# Editing an antibody against a DUF4259 protein

The surface this antibody covered on its target, a DUF4259 domain-containing protein from Bacillales, was strongly acidic. Loops rich in aspartate and glutamate ran between stretches of helix, with several leucines and a tyrosine offering nonpolar contact. All structures and binding outcomes here were predicted by computation, and none was measured.

Target sequence: MGSWGKASLESDEGLDVLEALIKYVVDRESVKLKDLITHYRELGLLSEDPEEEDYLYDNTAIALAEIVCAYIENGKTKYEELSGLKEIVWETEELLELKQLVQQVLDNKGGERELYELREDDSDWMKHMENVIRILSKRI

Starting antibody Fv: VH: QVQLVQSGAEVKKPGASVKVSCKAFGYNTNIGAIHWVRQAPGQGLEWVGWILFIVSRKRYAQKFQGRVTMTRDTSISTAYMELSRLRSDDTAVYYCARAEGGSRNTLDSWGQGTMVTVSS VL: DIQMTQSPSSVSASVGDRVTIACQASQYINNRLNWYQQRPGKAPQLLIYKASNLQSGVPSRFSGSGSGTDFTLTINSLQPEDFATYYCQQSKRSPLTFGGGTKLEIK

Binder residues are marked HC (heavy chain) or LC (light chain), and unmarked residues belong to the target. Numbering runs sequentially along each chain rather than following an antibody scheme. Each trial began from the best design so far, called the parent.

## Trial 1: HC Thr57 and HC His103

Threonine in place of HC Arg57 was tried with histidine in place of HC Ser103; predicted binding held steady, and the parent stayed. In CDR-H2, the arginine had formed salt bridges with Glu13 and Asp16 and contacted Asp12 and Leu56. Threonine managed just a hydrogen bond to Asp16 and the Leu56 contact. In CDR-H3, serine had grazed Glu52, whereas histidine rested against Glu48, perhaps offsetting the loss.

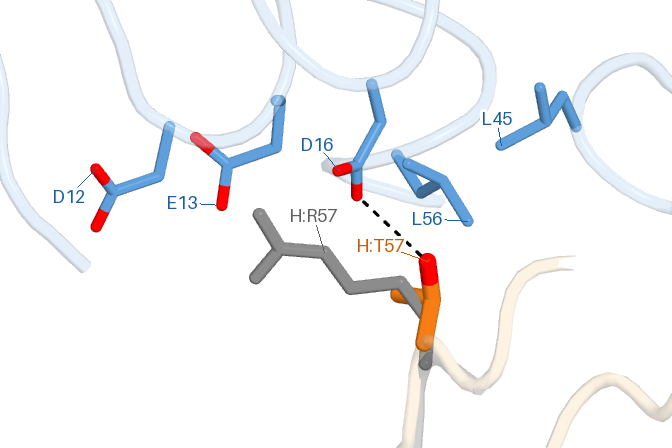
Threonine (orange) in place of HC Arg57 (gray), with target Asp12, Glu13, Asp16 and Leu56 in blue. In every panel, a dashed line is a polar contact in that particular model; a bond that most other predictions lack is treated as absent in the text.

## Trial 2: HC Met52 and HC Leu104

For the variant with methionine in place of HC Leu52 and leucine in place of HC Arg104, predicted affinity was far below the parent's. HC Leu52 had lain against Gly44, while the CDR-H3 arginine had paired with Asp54 and hydrogen-bonded to Gly44 and Tyr57. The variant could not be placed reliably, so its contacts were unknown. Losing the charge facing Asp54 was a plausible cause, though neither edit was isolated.

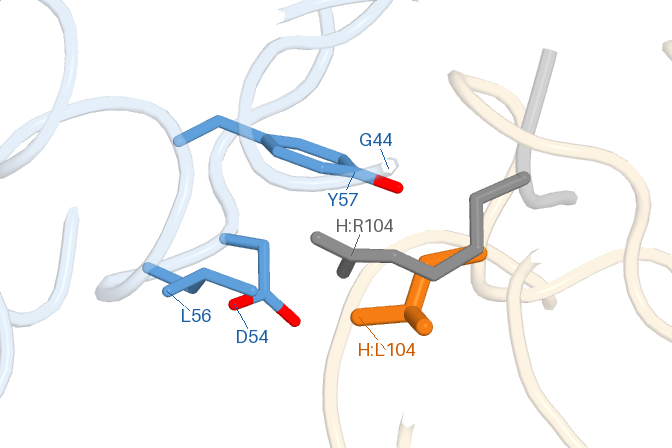
Leucine in place of HC Arg104, with target Gly44, Asp54, Leu56 and Tyr57.

## Trial 3: HC Gln59 and LC Asp30

With glutamine in place of HC Arg59 and aspartate in place of LC Asn30, the antibody was predicted to bind about as before, and the parent was kept. Glutamine gave up a CDR-H2 salt bridge to Glu114. In CDR-L1, aspartate exchanged a hydrogen bond to Glu51 for a position near the like-charged Glu53, and LC Arg32 also lost Glu51. LC Lys92 gained a salt bridge to Glu112, but the contacts did not fully explain the tolerance.

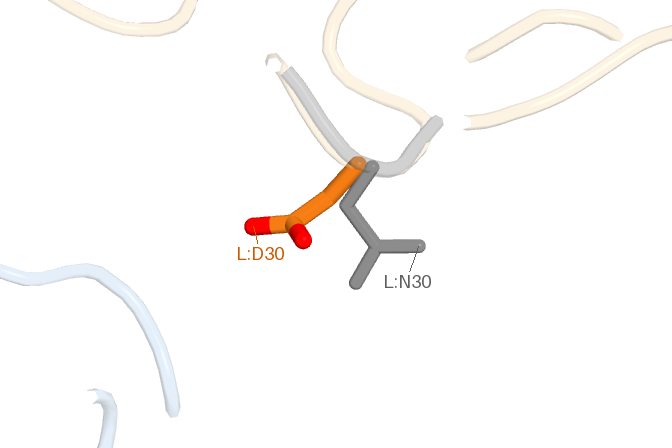
Aspartate in place of LC Asn30, with the old binder laid onto the new pose and no target residue close enough to draw.

## Trial 4: HC Ile102 and LC Lys93

Isoleucine in place of HC Gly102, with lysine in place of LC Arg93, left modelled affinity far lower. The glycine's backbone had hydrogen-bonded to Arg41, Ser47 and Glu48, and the CDR-L3 arginine had paired with Glu53 and Glu112. No dependable complex emerged. A branched side chain may have disturbed the close approach of CDR-H3, although the shorter reach of lysine could also have mattered.

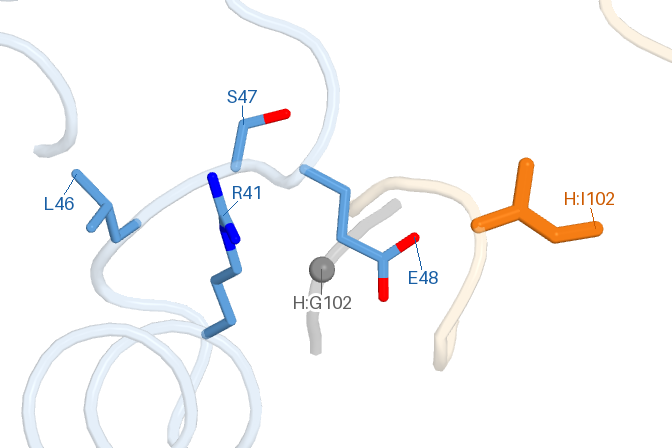
Isoleucine in place of HC Gly102, laid onto the parent's pose beside target Arg41, Leu46, Ser47 and Glu48.

## Trial 5: HC His30, HC Asp101 and LC Thr92

This trial put histidine in place of HC Asn30, aspartate in place of HC Gly101 and threonine in place of LC Lys92; predicted binding dropped sharply. The CDR-H1 asparagine had touched Glu42, the glycine had skimmed Arg41, Glu42 and Gly44, and the lysine had held Glu53 through both backbone and charge. The new pose was uncertain, but adding an acid while removing a base probably suited this acidic surface poorly.

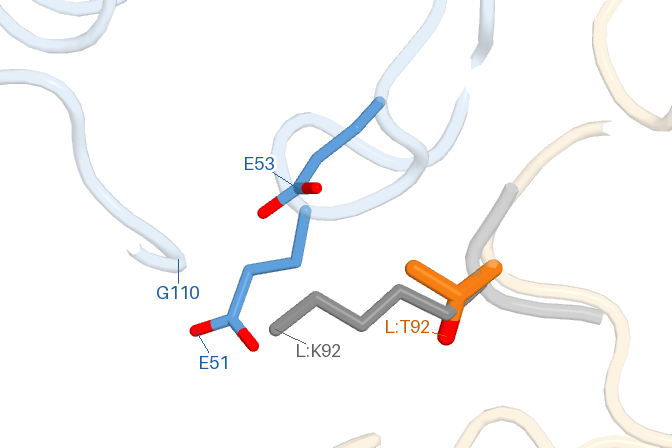
Threonine in place of LC Lys92, laid onto the parent's pose beside target Glu51, Glu53 and Gly110.

## Trial 6: HC Lys102 and LC Arg92

The variant with lysine in place of HC Gly102 and arginine in place of LC Lys92 had much lower computed affinity than the parent. Without a trustworthy pose, the fate of the glycine's backbone bonds and of the Glu53 salt bridge could not be traced. Extra positive charge was apparently not enough in itself, even against an acidic target.

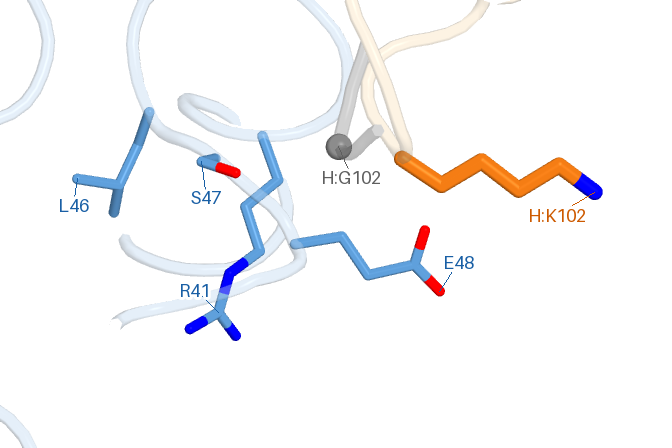
Lysine in place of HC Gly102, with target Arg41, Leu46, Ser47 and Glu48.

## Trial 7: HC Ser30, HC Asn101 and HC Asp102

Once it carried serine in place of HC Asn30, asparagine in place of HC Gly101 and aspartate in place of HC Gly102, the antibody was predicted to bind far more loosely. The original residues had faced the stretch from Arg41 to Glu48, and their replacements could not be located with confidence. Glycine permits unusual backbone angles, so this particular combination may have reshaped CDR-H3 unfavorably.

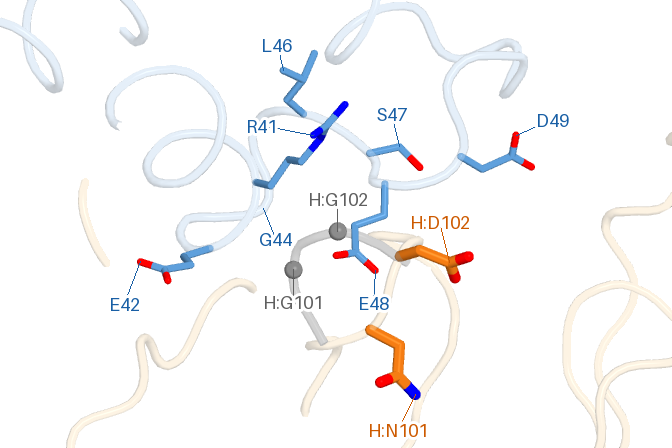
Aspartate in place of HC Gly102 and asparagine in place of HC Gly101, with target Arg41, Glu42, Ser47 and Glu48.

## Trial 8: HC Asp102 and LC Lys32

Aspartate in place of HC Gly102, with lysine in place of LC Arg32, left expected affinity far lower. The CDR-L1 arginine had formed salt bridges with Asp49 and Glu51, and the glycine had bonded to the backbone of Glu48. No reliable structure showed what followed. Aspartate may have fitted poorly in this version of the loop, but the trial did not separate the edits.

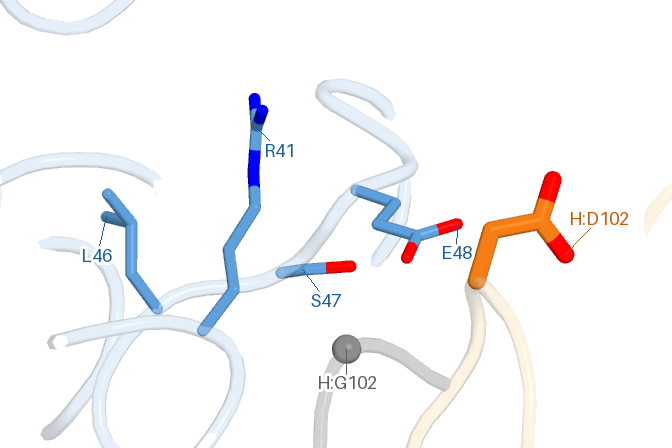
Aspartate in place of HC Gly102, laid onto the parent's pose beside target Arg41, Leu46, Ser47 and Glu48.

## Trial 9: HC Phe32, HC Tyr104 and LC His32

Phenylalanine in place of HC Gly32, tyrosine in place of HC Arg104 and histidine in place of LC Arg32 were tried together; modelled binding fell steeply. The glycine had only brushed Glu42, while the arginines had supplied partners for Asp54, Asp49 and Glu51. The pose was unresolved, leaving added bulk and lost charge as possible explanations.

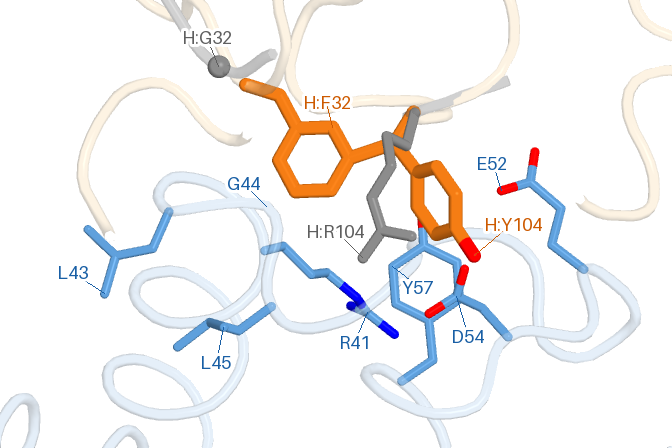
Tyrosine in place of HC Arg104 and phenylalanine in place of HC Gly32, laid onto the parent's pose beside target Arg41, Gly44, Asp54 and Tyr57.

## Trial 10: HC Leu54 and LC Lys32

For the variant with leucine in place of HC Ile54 and lysine in place of LC Arg32, predicted affinity was higher, and it became the parent. Leucine met Leu43 as isoleucine had. Lysine preserved the salt bridges to Asp49 and Glu51 and added packing against Asp49. Both edits conserved the chemistry, and either may have refined the fit. The lysine's presence here also pointed to HC Asp102 as the likelier difficulty in trial 8.

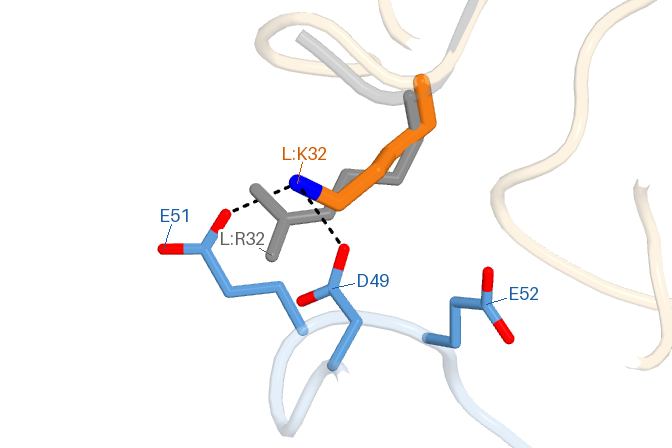
Lysine in place of LC Arg32, with target Asp49, Glu51 and Glu52.

## Trial 11: HC Phe52, HC Glu59 and LC Gly91

With phenylalanine in place of HC Leu52, glutamate in place of HC Arg59 and glycine in place of LC Ser91, the antibody was expected to bind much more weakly. Phenylalanine reached beyond Gly44 to Leu45 and Leu56, but the arginine's bridge to Glu114 and the serine's faint contact with Glu52 disappeared. The binder shifted, and HC Gly102 lost its backbone bonds to Arg41 and Glu48. Local gains in packing seemingly could not repay the disruption elsewhere.

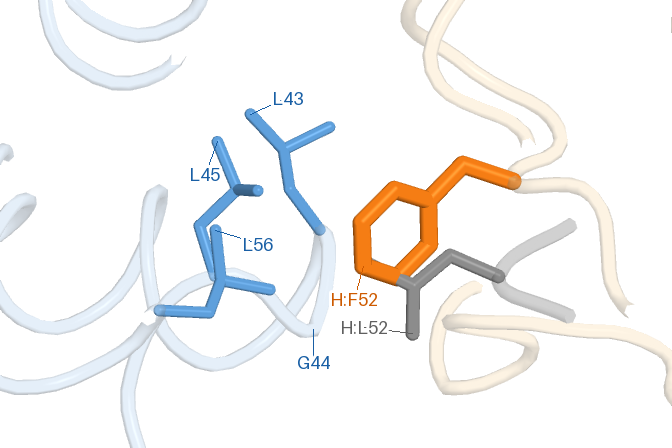
Phenylalanine in place of HC Leu52, with target Leu43, Gly44, Leu45 and Leu56.

## Trial 12: HC Pro101, HC Asp102 and HC His103

Proline in place of HC Gly101, aspartate in place of HC Gly102 and histidine in place of HC Ser103 left computed affinity higher, and all were carried forward. Each new residue hydrogen-bonded through its backbone to Tyr57. Aspartate lacked the glycine's bond to Arg41 but still bonded to Ser47 and Glu48, despite the latter's like charge. Where serine had made only glancing contact, histidine bonded to Asp49 and lay against Glu52. Elsewhere, LC Tyr28 gained Glu112 and HC Arg57 lost its bridge to Glu13.

The same aspartate had accompanied large predicted losses in trials 7 and 8, so context appeared to matter. Proline restricts the backbone and may, with histidine, have set a loop shape that accommodated it.

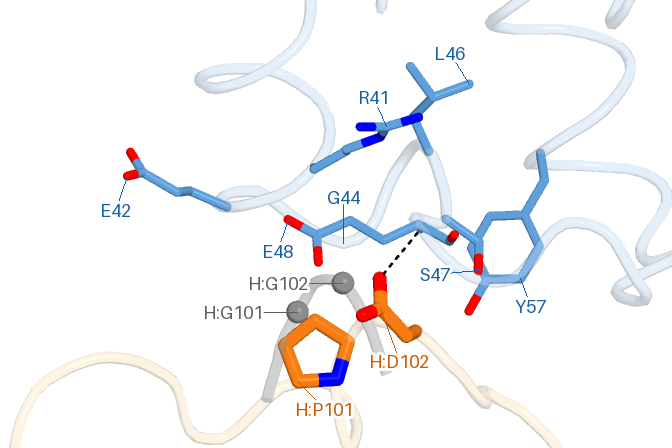
Aspartate in place of HC Gly102 and proline in place of HC Gly101, with target Arg41, Ser47, Glu48 and Tyr57.

## Trial 13: HC Lys104 and HC Met107

Lysine in place of HC Arg104 was tried with methionine in place of HC Leu107; predicted binding rose, making this the parent. Lysine gave up the hydrogen bond to Gly44 but retained the Asp54 salt bridge, the Leu56 contact and the backbone bond to Tyr57. Unlike the leucine and tyrosine tried there earlier, it kept the positive charge. Neither residue at HC position 107 made steady contact with the target, and the contacts did not clearly explain the gain.

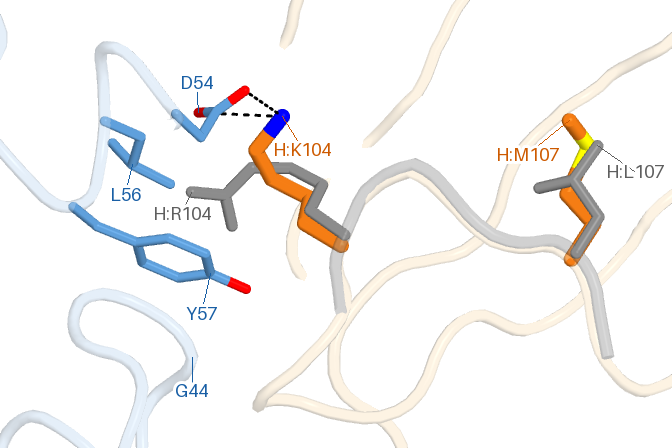
Lysine in place of HC Arg104 and methionine in place of HC Leu107, with target Gly44, Asp54, Leu56 and Tyr57.

## Trial 14: HC Asn59 and LC Lys93

The variant with asparagine in place of HC Arg59 and lysine in place of LC Arg93 had modelled affinity similar to the parent's and was not kept. By now HC Arg59 merely grazed Met1, so the asparagine's lack of contact probably cost little. LC Arg93 had come to lie against Glu114 while bonding to the backbone of Glu112. Lysine lost that bond but preserved the packing and the charge.

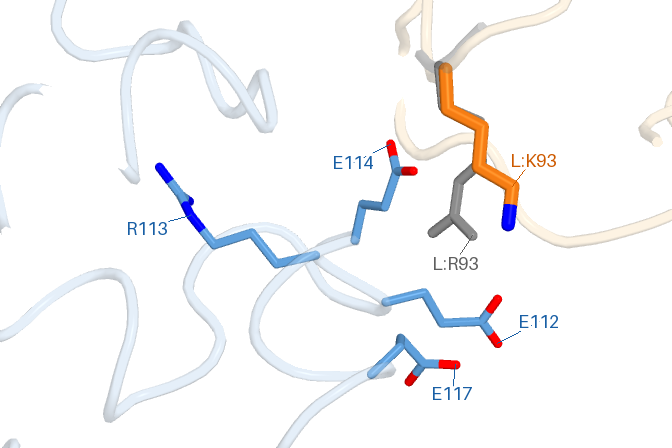
Lysine in place of LC Arg93, with target Glu112, Arg113, Glu114 and Glu117.

## Trial 15: HC Ile54, LC Met28 and LC Glu93

Given isoleucine in place of HC Leu54, methionine in place of LC Tyr28 and glutamate in place of LC Arg93, the antibody was predicted to bind far less tightly. Isoleucine still met Leu43. The tyrosine had bonded to Gly110 and covered Gly111 and Glu112, whereas methionine hardly reached Glu112. The new glutamate sat near Glu114 and Glu117, and LC Lys92 switched its salt bridge from Glu53 to Glu117. Repulsion and lost packing could both have contributed.

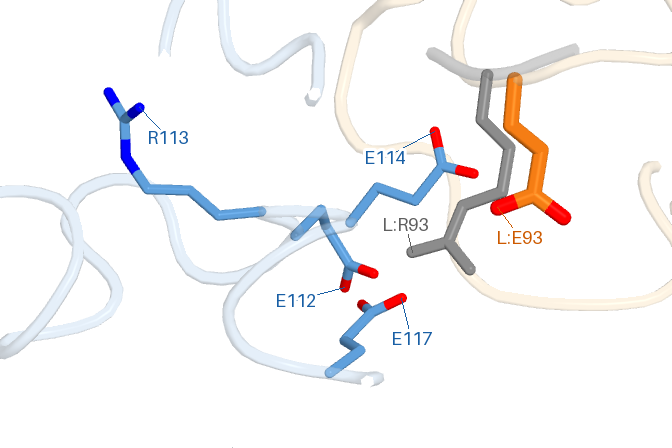
Glutamate in place of LC Arg93, with target Glu112, Arg113, Glu114 and Glu117.

## Trial 16: HC Arg52, HC Phe54 and LC Glu93

Arginine in place of HC Leu52, phenylalanine in place of HC Leu54 and glutamate in place of LC Arg93 left predicted affinity far lower. The leucines had made nonpolar contacts with Leu56 and Leu43, and LC Arg93 had engaged Glu112 and Glu114. With no credible pose, the cause remained open: larger side chains may have crowded CDR-H2, or the glutamate may have been repelled.

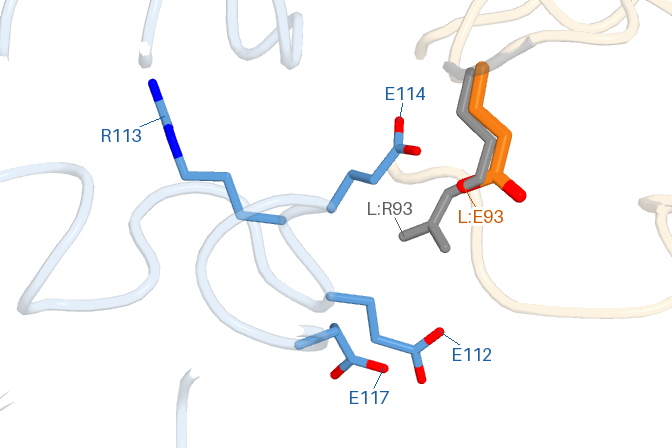
Glutamate in place of LC Arg93, laid onto the parent's pose beside target Glu112, Arg113, Glu114 and Glu117.

## The final design and what the target favored

The best design came from trial 13 and was predicted to bind far better than the start, with a confidently modelled interface. It carried HC Leu54, HC Pro101, HC Asp102, HC His103, HC Lys104, HC Met107 and LC Lys32.

Final sequence: VH: QVQLVQSGAEVKKPGASVKVSCKAFGYNTNIGAIHWVRQAPGQGLEWVGWILFLVSRKRYAQKFQGRVTMTRDTSISTAYMELSRLRSDDTAVYYCARAEPDHKNTMDSWGQGTMVTVSS VL: DIQMTQSPSSVSASVGDRVTIACQASQYINNKLNWYQQRPGKAPQLLIYKASNLQSGVPSRFSGSGSGTDFTLTINSLQPEDFATYYCQQSKRSPLTFGGGTKLEIK

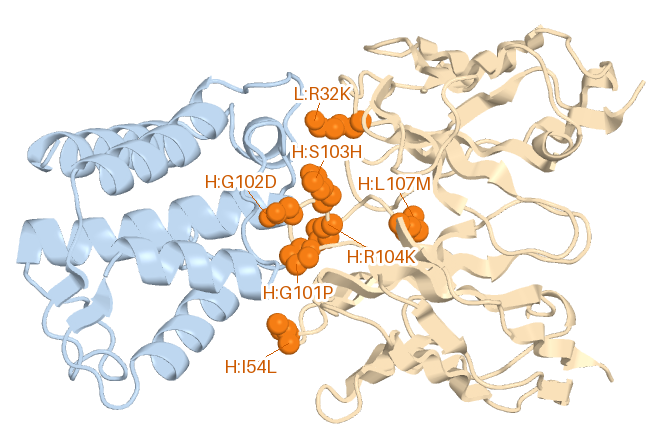
The final complex, with the target pale blue, the binder pale orange and side chains that differ from the start as orange spheres.

The predictions favored a CDR-H3 whose backbone, from HC position 101 to 104, could hydrogen-bond to Tyr57. Proline, aspartate and histidine served as a set, also engaging Ser47 through Asp49, followed by a positive side chain for Asp54. In CDR-H2, medium-sized aliphatic residues at HC positions 52, 54 and 55 suited Leu43, Leu45 and Leu56. HC Arg57 paired with Asp16, although it and HC Arg59 tolerated neutral polar replacements.

On the light chain, the predictions favored positive charge: LC Lys32 and LC Lys92 for Glu53, the unedited LC Lys50 for Asp49 and Glu51, and arginine or lysine at LC position 93 beside Glu114. LC Tyr28 supplied a ring and a hydrogen bond along Gly110 to Glu112.

Because edits always came in groups, the cautions remained inferences. The predictions argued against an acid at LC position 93, an uncharged residue at HC position 104, longer or bulkier side chains at HC position 52, and replacing HC Gly102 without suitable neighbors in the loop.